Engineer: The target is the Na+-translocating membrane potential-generating system MpsC domain-containing protein from Nitrospirota, or possibly one domain of it. The binder is a 121-residue nanobody, numbered sequentially rather than by an antibody scheme.

Target: MSSGRTKGDMEAAMRTAVIKFEQEFMGRGPDDVKAFIVRDQVLIRLKGVLTPAERQLAKTADGIDMVKRLRQNLIAQGRDKLCEQISQITGVKATALFTDIDAQIGERVIVFALEKDLEALVR

Starting design: DVQLVESGGGLVQPGGSLRLSCAASGFTFNNNEMGWFRQAPGKEREFIGSILLLVDFTFYAVSEKGRFTISRDNSKNTLYLQMNSLRPEDTAVYYCAATEGYPLYDDFDYWGQGTLVTVSS

This is the structural model for those sequences.
């Protein structure tokens, strides 16, 4: 008998994991996180990700670049941990992480590539 | 190698409470999923719930309505099942289970011997 994990259960677990990751690695939890399982990918959308200091810095072009570079370095340090967490939640190995941040609106997207079609497994 | 030992089973009256323990050894407690199952006589083994140890997130079977709570103590490598408001239909052998890999939609890799819970007047 399998664990009985639903798509919604996994999405909730992924939101929790990402919130904890952001708090630990970025110093602030996001205002909102949504997770979507789409075939062999997981899309995670984060809103309100910037600290107050980062929001002030992002008022200039140079500051925007500094925030993006900082965030890139921090996510690179935690990439393996976050992929491992997604793999544990879904039961499917996460093989790649793609991400970008828009420092002006304070939003980030993360896409995980999975080695199998997760939607087919949860049906 | 991996060993799971359940304890805490016994006879309890309807409406009572019981806490089961599962002592785990032989694997990294932080990288695994552990869960609780039960099997009543003549019935299929039933999933109760599980915890993803790395992300510290708990799943419960849809049929469980908040009477059972899964928790853990990493310093003791022990998983707990707190059962409240017990009913005669909760009478079963309760099993702890674990996996070291990514949990699939298949069964867990390791199982304890079980502990009997009897709910009876």
């Amino acid at each position: 008998m399998s664990s009985g994990r639903t798509k919604g259960d996994m999405e909730a677990a992924m939101r929790t994991a990402v919130i904890k990751f952001e708090q630990e690695f970025m110093g602030r939890g996001p205002d909102d996180v949504k997770a979507f399982i789409v075939r062999d990918q997981v899309l995670i959308r984060l809103k309100g990700v910037l600290t107050p200091a980062e929001r002030q810095l992002a008022k200039t072009a140079d500051g925007i670049d500094m925030v993006k570079r900082l965030r890139q370095n921090l996510i690179a340090q935690g990439r393996d941990k976050l992929c491992e967490q997604i793999s544990q939640i879904t039961g499917v190995k996460a093989t790649a992480l793609f991400t970008d941040i828009d420092a002006q609106i304070g939003e980030r997207v993360i896409v995980f590539a999975l080695e199998k079609d997760l939607e087919a497994l949860v049906r | 190698d991996v060993q799971l030992v359940e304890s805490g089973g016994g006879l309890v009256q309807p409406g009572g409470s019981l806490r089961l323990s599962c002592a785990a050894s032989g694997f990294t407690f932080n990288n695994n999923e552990m869960g609780w199952f039960r099997q009543a006589p003549g019935k299929e083994r039933e999933f109760i719930g599980s915890i993803l140890l790395l992300v510290d997130f708990t799943f419960y079977a849809v049929s469980e309505k908040g009477r059972f709570t899964i928790s853990r103590d990493n310093s003791k490598n022990t998983l707990y099942l707190q059962m409240n408001s017990l009913r005669p239909e909760d009478t079963a052998v309760y099993y702890c289970a674990a996996t070291e890999g990514y949990p699939l939609y298949d069964d867990f890799d390791y199982w304890g011997q079980g502990t009997l819970v009897t709910v009876s007047s």

How does it sit?

Analyst: The predictions give it no settled position on the target. All structures and binding outcomes here are computed, and none is measured. Each step edits the best design so far, the reference, and edits carry forward only when the variant becomes the new reference.

Engineer: The first step is P103V in CDR3, where the proline has no reliable contacts to describe. Is the variant predicted to be at least as good as the start?

Analyst: Yes, it surpasses the start and becomes the reference. A defined pose appears, with the V103 backbone hydrogen bonding to target R5. Proline has no backbone NH and restricts the chain, so removing it may let the loop adopt a shape that meets the target.

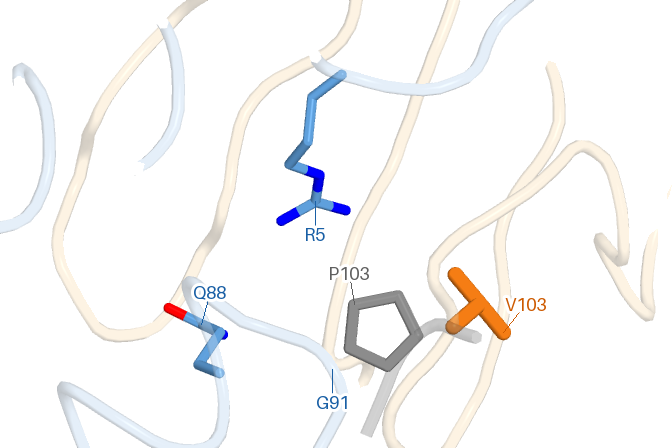
P103V is shown near target R5, Q88 and G91, with the old side chain gray, the new one orange and target residues blue. Here and below, any dashes link polar atoms that lie close in one sampled model; a bond that most other predictions lack is treated as absent in the text.

Engineer: Next come V55S, F59Y and Y105V together. In CDR2, V55 lies against target Q85 and I89 with a backbone hydrogen bond to Q88, and F59 rests on target R5. In CDR3, Y105 contacts target L121. Is the effect positive, negative or null?

Analyst: Negative for predicted affinity, and the pose becomes uncertain. Lost nonpolar packing may contribute, but no single edit can be blamed.

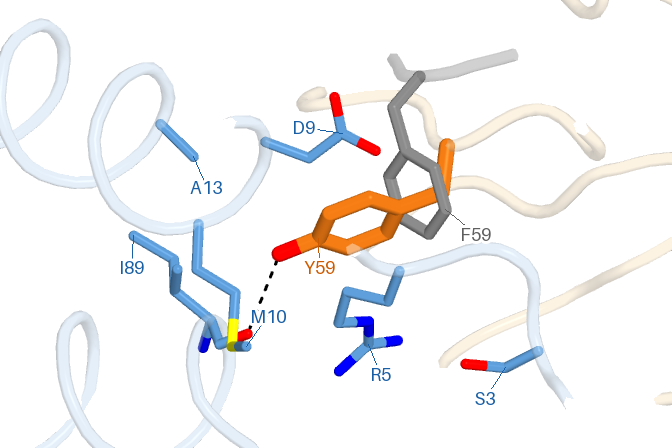
F59Y is shown with target R5, D9, M10, A13 and I89.

Engineer: Y105F removes the hydroxyl from a tyrosine that touches target L121 and hydrogen bonds to its backbone. Does that affect binding?

Analyst: It doesn't appear to in the predictions, so the reference stays. F105 keeps no stable contact, while binder Y102 picks up target E84. The L121 hydrogen bond seems dispensable here.

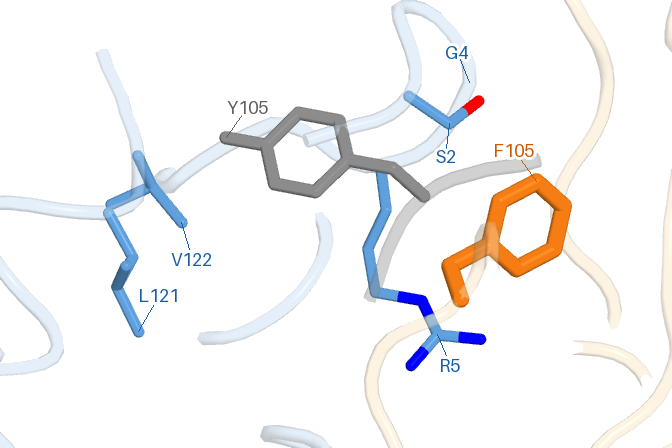
Y105F is shown with target R5, L121 and V122.

Engineer: In CDR3, D106 only grazes target M1 and S2. Verdict on D106H?

Analyst: Neutral, as modelled, and it isn't kept. Histidine brushes target S3, and binder Y105 stops packing against target L121. Neither aspartate nor histidine engages much, which probably explains the tie.

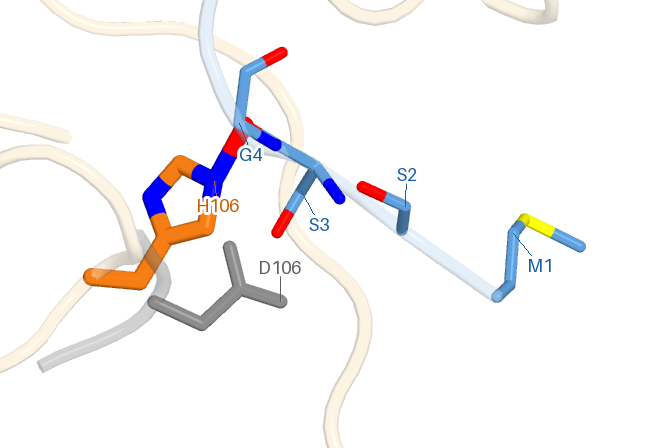
D106H is shown beside target M1, S2, S3 and G4.

Engineer: L52 in CDR2 sits against target R5, Q88 and I89. Suppose L52Q is introduced. What happens?

Analyst: Binding is expected to weaken greatly, and the binder can no longer be placed reliably. A polar amide probably suits this spot poorly, beside an isoleucine and the carbon stems of arginine and glutamine.

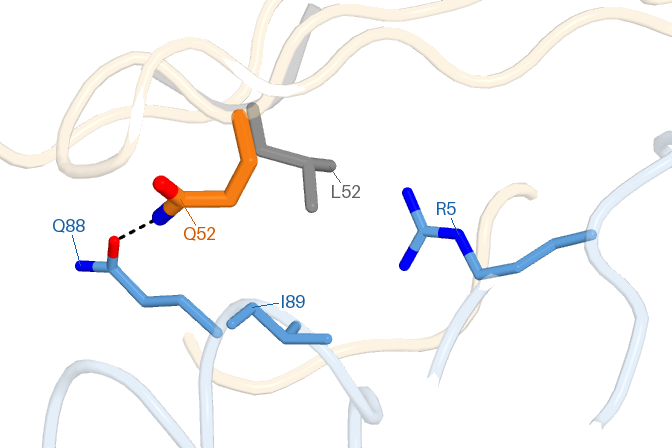
L52Q is shown among target R5, Q88 and I89.

Engineer: True or false: L52H, replacing the same leucine against the same residues, costs binding.

Analyst: True, the predicted loss is large, again without a dependable pose. Histidine is also polar, so both results suggest a preference for a nonpolar side chain here.

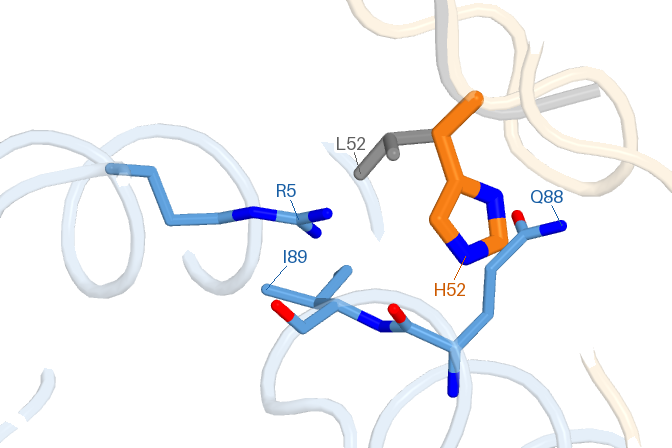
L52H is overlaid on the earlier design's pose, with target R5, Q88 and I89.

Engineer: Y102 in CDR3 lies across target S87, Q88 and G91. Does Y102D at least match the reference?

Analyst: No, its predicted binding falls far short, and no clear pose emerges. Aspartate gives up the broad ring and would bring a negative charge near target E84. Either could hurt.

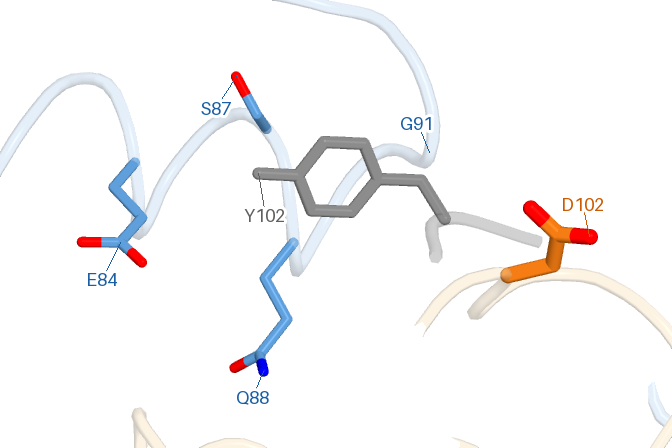
Y102D is shown with target E84, S87, Q88 and G91.

Engineer: L104 in CDR3 touches target L121. Is the effect of L104Y positive, negative or null?

Analyst: Positive in the predictions, making this the reference. Y104 spreads over target T90, G91, V92, L118 and L121, hydrogen bonds to S3 and pairs backbones with G91. Binder F59 gains target M10, binder Y102 gains target K93, and binder Y105 shifts its packing from target L121 to V92. In this design, the ring probably covers the largely nonpolar patch more fully.

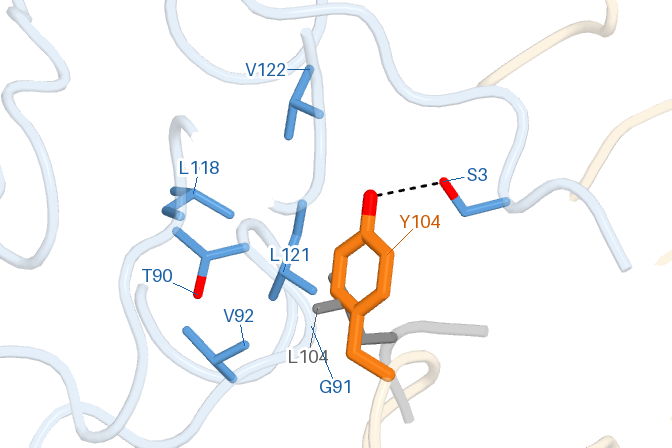
L104Y is shown with target S3, T90, G91, V92, L118 and L121, the old binder overlaid on the new pose.

Engineer: Binder L52 now rests on target Q88 and I89. Tell me whether L52P affects binding.

Analyst: It seems to: predicted binding improves greatly, and this becomes the reference. P52 touches only target Q88, but the backbones of binder L53 and L54 gain hydrogen bonds to target Q88 and Q85, respectively. L54 also moves its packing from Q85 to Q88. Proline likely holds CDR2 in a useful shape without the polarity of glutamine or histidine.

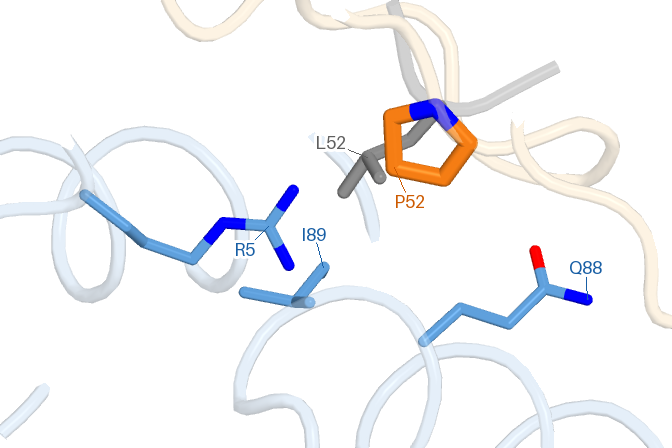
L52P is shown with target R5, Q88 and I89.

Engineer: Binder Y102 now hydrogen bonds to target E84 and lies along E84, S87, Q88, G91 and K93. Verdict on Y102S?

Analyst: Detrimental, by prediction. Serine keeps only target G91, hydrogen bonding to its backbone. CDR1 gains hydrogen bonds to target Q88, while binder L53 loses its own. Taken with the aspartate result, this suggests that small polar residues cannot replace the ring's coverage.

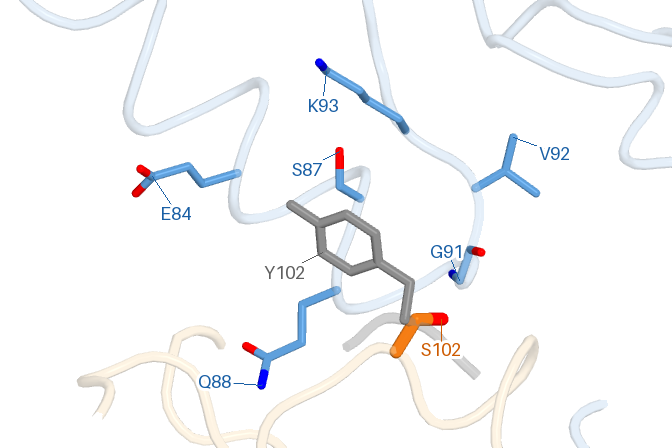
Y102S is shown with target E84, S87, Q88, G91 and K93.

Engineer: Binder D56 forms a salt bridge with target K20, and binder V103 skims target R5 and G91. Binder Y104 covers the patch around target V92. Suppose D56G, V103L and Y104L go in together?

Analyst: Binding is predicted to weaken. The salt bridge disappears, L103 still only skims, and L104 just grazes target T90. Binder F57 loses target D9, and binder Y105 loses target K93. The missing charge pair and packing are plausible causes, but their effects can't be separated.

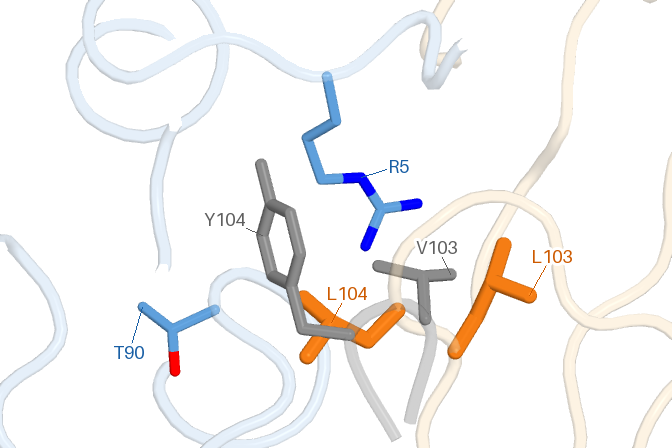
Y104L and V103L are shown with target R5 and T90, the old binder overlaid on the new pose.

Engineer: Binder P52 leans on target Q88. True or false: P52A costs binding.

Analyst: True, modelled binding drops. Alanine still touches Q88, but binder L54 loses its backbone hydrogen bond to target Q85, and nearby contacts shift. Being small and nonpolar seems insufficient, which points to proline's constraint on the loop.

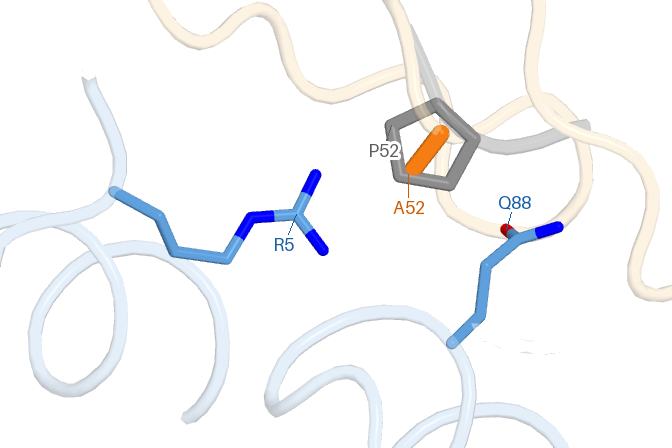
P52A is shown with target R5 and Q88.

Engineer: Binder F59 nestles among target R5, D9, M10 and I89. I need to match the reference. Does F59I clear that bar?

Analyst: No, it is predicted to fall far short, with no trustworthy pose. The shorter, branched isoleucine probably cannot fill the space as a flat ring does.

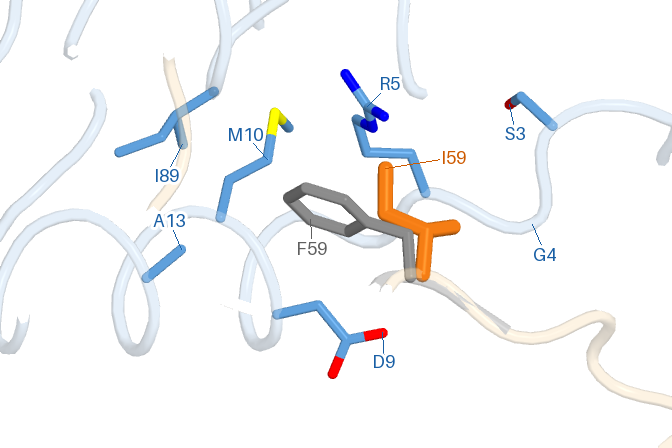
F59I is overlaid on the earlier design's pose, with target R5, D9, M10, A13 and I89.

Engineer: Binder V55 contacts target Q85 and I89. Is V55P positive, negative or null for affinity?

Analyst: Negative, as computed. Proline keeps those contacts and adds target Q88, as does binder N31, yet binder L54 loses its backbone hydrogen bond to Q85. P52A loses the same bond, suggesting that loop geometry matters more than extra contacts.

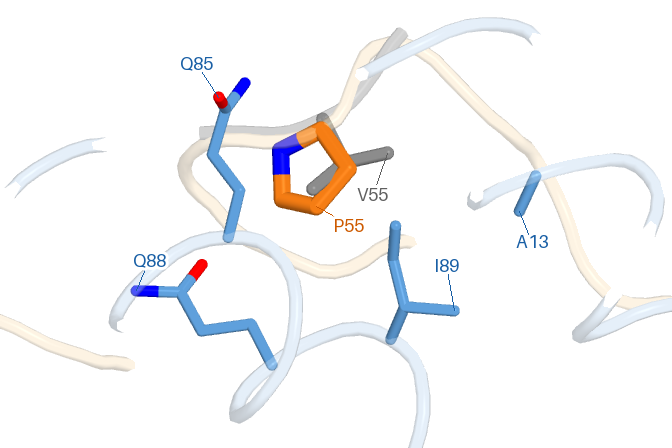
V55P is shown with target A13, Q85, Q88 and I89.

Engineer: This step combines F57Y, Y104L and D106Y. In CDR2, F57 touches target D9, A12 and A13. Binder Y104 covers the target's V92 patch and pairs backbones with target G91, while binder D106 has no lasting contact. Is binding affected?

Analyst: It seems so: predicted binding improves, and all three edits enter the reference. Y57 keeps target A12 and A13, L104 touches target L121 and pairs backbones with target R5, and Y106 rests on target G4. Binder Y105 leaves target V92 and K93 to hydrogen bond with the L121 backbone. A closer hold on the target's N-terminal loop may offset the lost ring, though no edit can be credited alone.

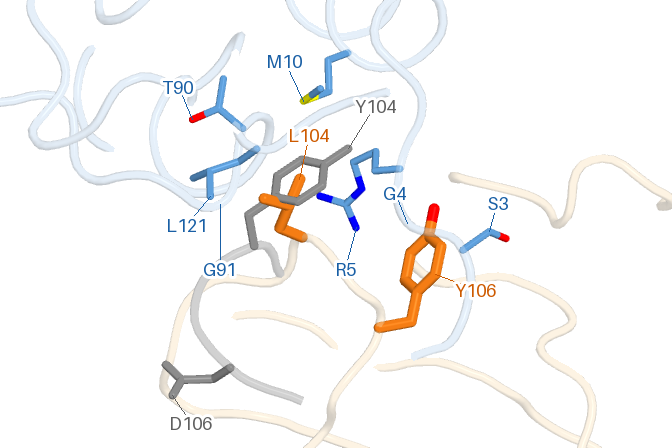
Y104L and D106Y are shown with target G4, R5, G91 and L121, the old binder overlaid on the new pose.

Engineer: Binder F59 now contacts target R5, D9, A13 and I89. Verdict on F59W?

Analyst: Strongly detrimental in the predictions. Tryptophan keeps those partners and adds target M10, but backbone hydrogen bonds vanish from binder L53 to target Q88 and from binder L104 to target R5. The larger ring may push the loops out of place. With isoleucine also faring badly, phenylalanine looks like a close fit.

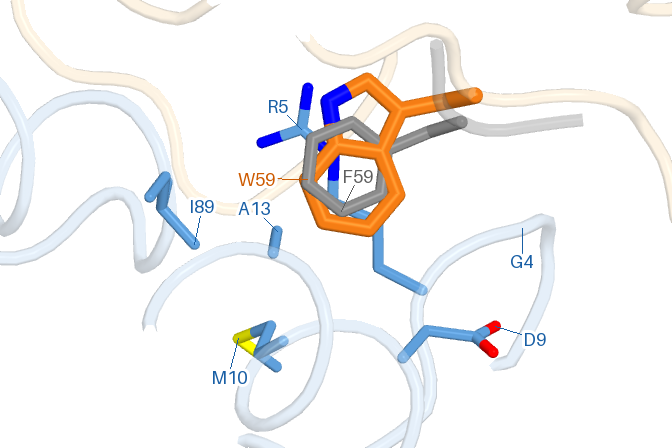
F59W is shown with target R5, D9, M10, A13 and I89.

Engineer: N32 in CDR1 hydrogen bonds to target Q88. What would happen with N32S?

Analyst: Binding would probably weaken, according to the predictions. Serine still touches Q88 but loses the hydrogen bond, likely because it is too short.

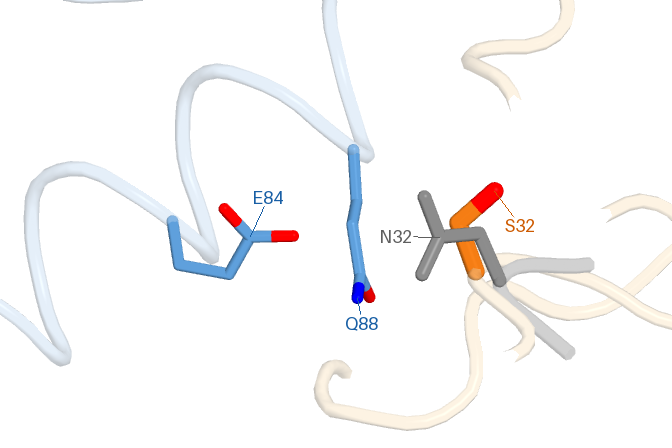
N32S is shown with target E84 and Q88.

Engineer: D107 in CDR3 makes no persistent target contact. True or false: D107V costs binding.

Analyst: True, and the predicted loss is large. Valine makes no stable contact either. Binder Y106 gains target S3 and binder Y102 loses packing against target E84, but these small shifts don't explain such a drop.

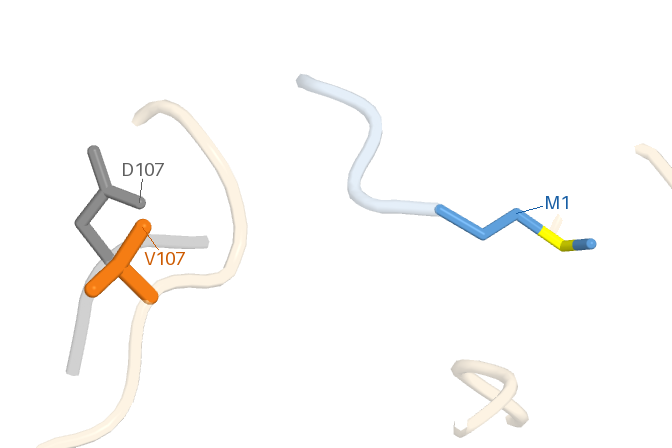
D107V is shown with target M1.

Engineer: Which design is best overall?

Analyst: The one carrying L52P, F57Y, P103V and D106Y, with position 104 back at leucine. It has a confidently modelled interface and is predicted to bind far better than the start.

Final design: DVQLVESGGGLVQPGGSLRLSCAASGFTFNNNEMGWFRQAPGKEREFIGSIPLLVDYTFYAVSEKGRFTISRDNSKNTLYLQMNSLRPEDTAVYYCAATEGYVLYYDFDYWGQGTLVTVSS

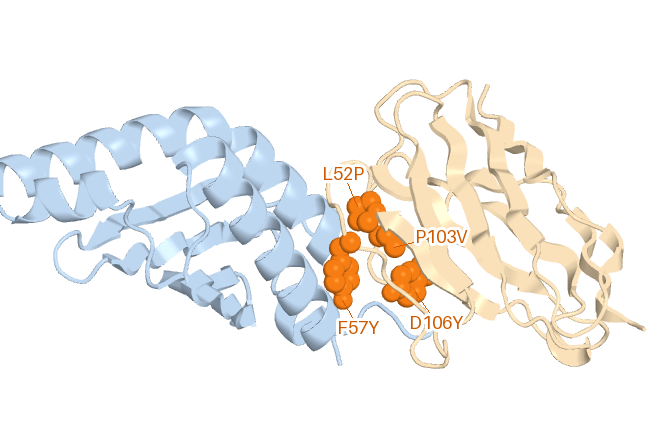
The whole final complex is shown with the target pale blue, the binder pale orange and side chains that differ from the start as orange spheres.

Engineer: What does this target want from a binder?

Analyst: The predictions favor gripping the target helix from E84 to I89, especially Q88, together with target R5. In CDR2, they favor proline at 52, apparently to present the neighboring backbone to that helix, valine at 55 and phenylalanine at 59. Elsewhere they favor a broad ring at 102, valine over proline at 103 and asparagine's amide at 32.

In the final model, binder E33 and D56 form salt bridges with target R5 and K20, respectively, and binder S50 hydrogen bonds to R5. The choice between leucine and tyrosine at binder 104 seems to depend on context, and the tyrosines at 57 and 106 are supported only as part of a combination.

The predictions argue against polar residues or alanine at 52, proline at 55, isoleucine or tryptophan at 59, and small polar residues at 102. They also favor keeping aspartate over valine at 107, even though it has no steady partner on the target.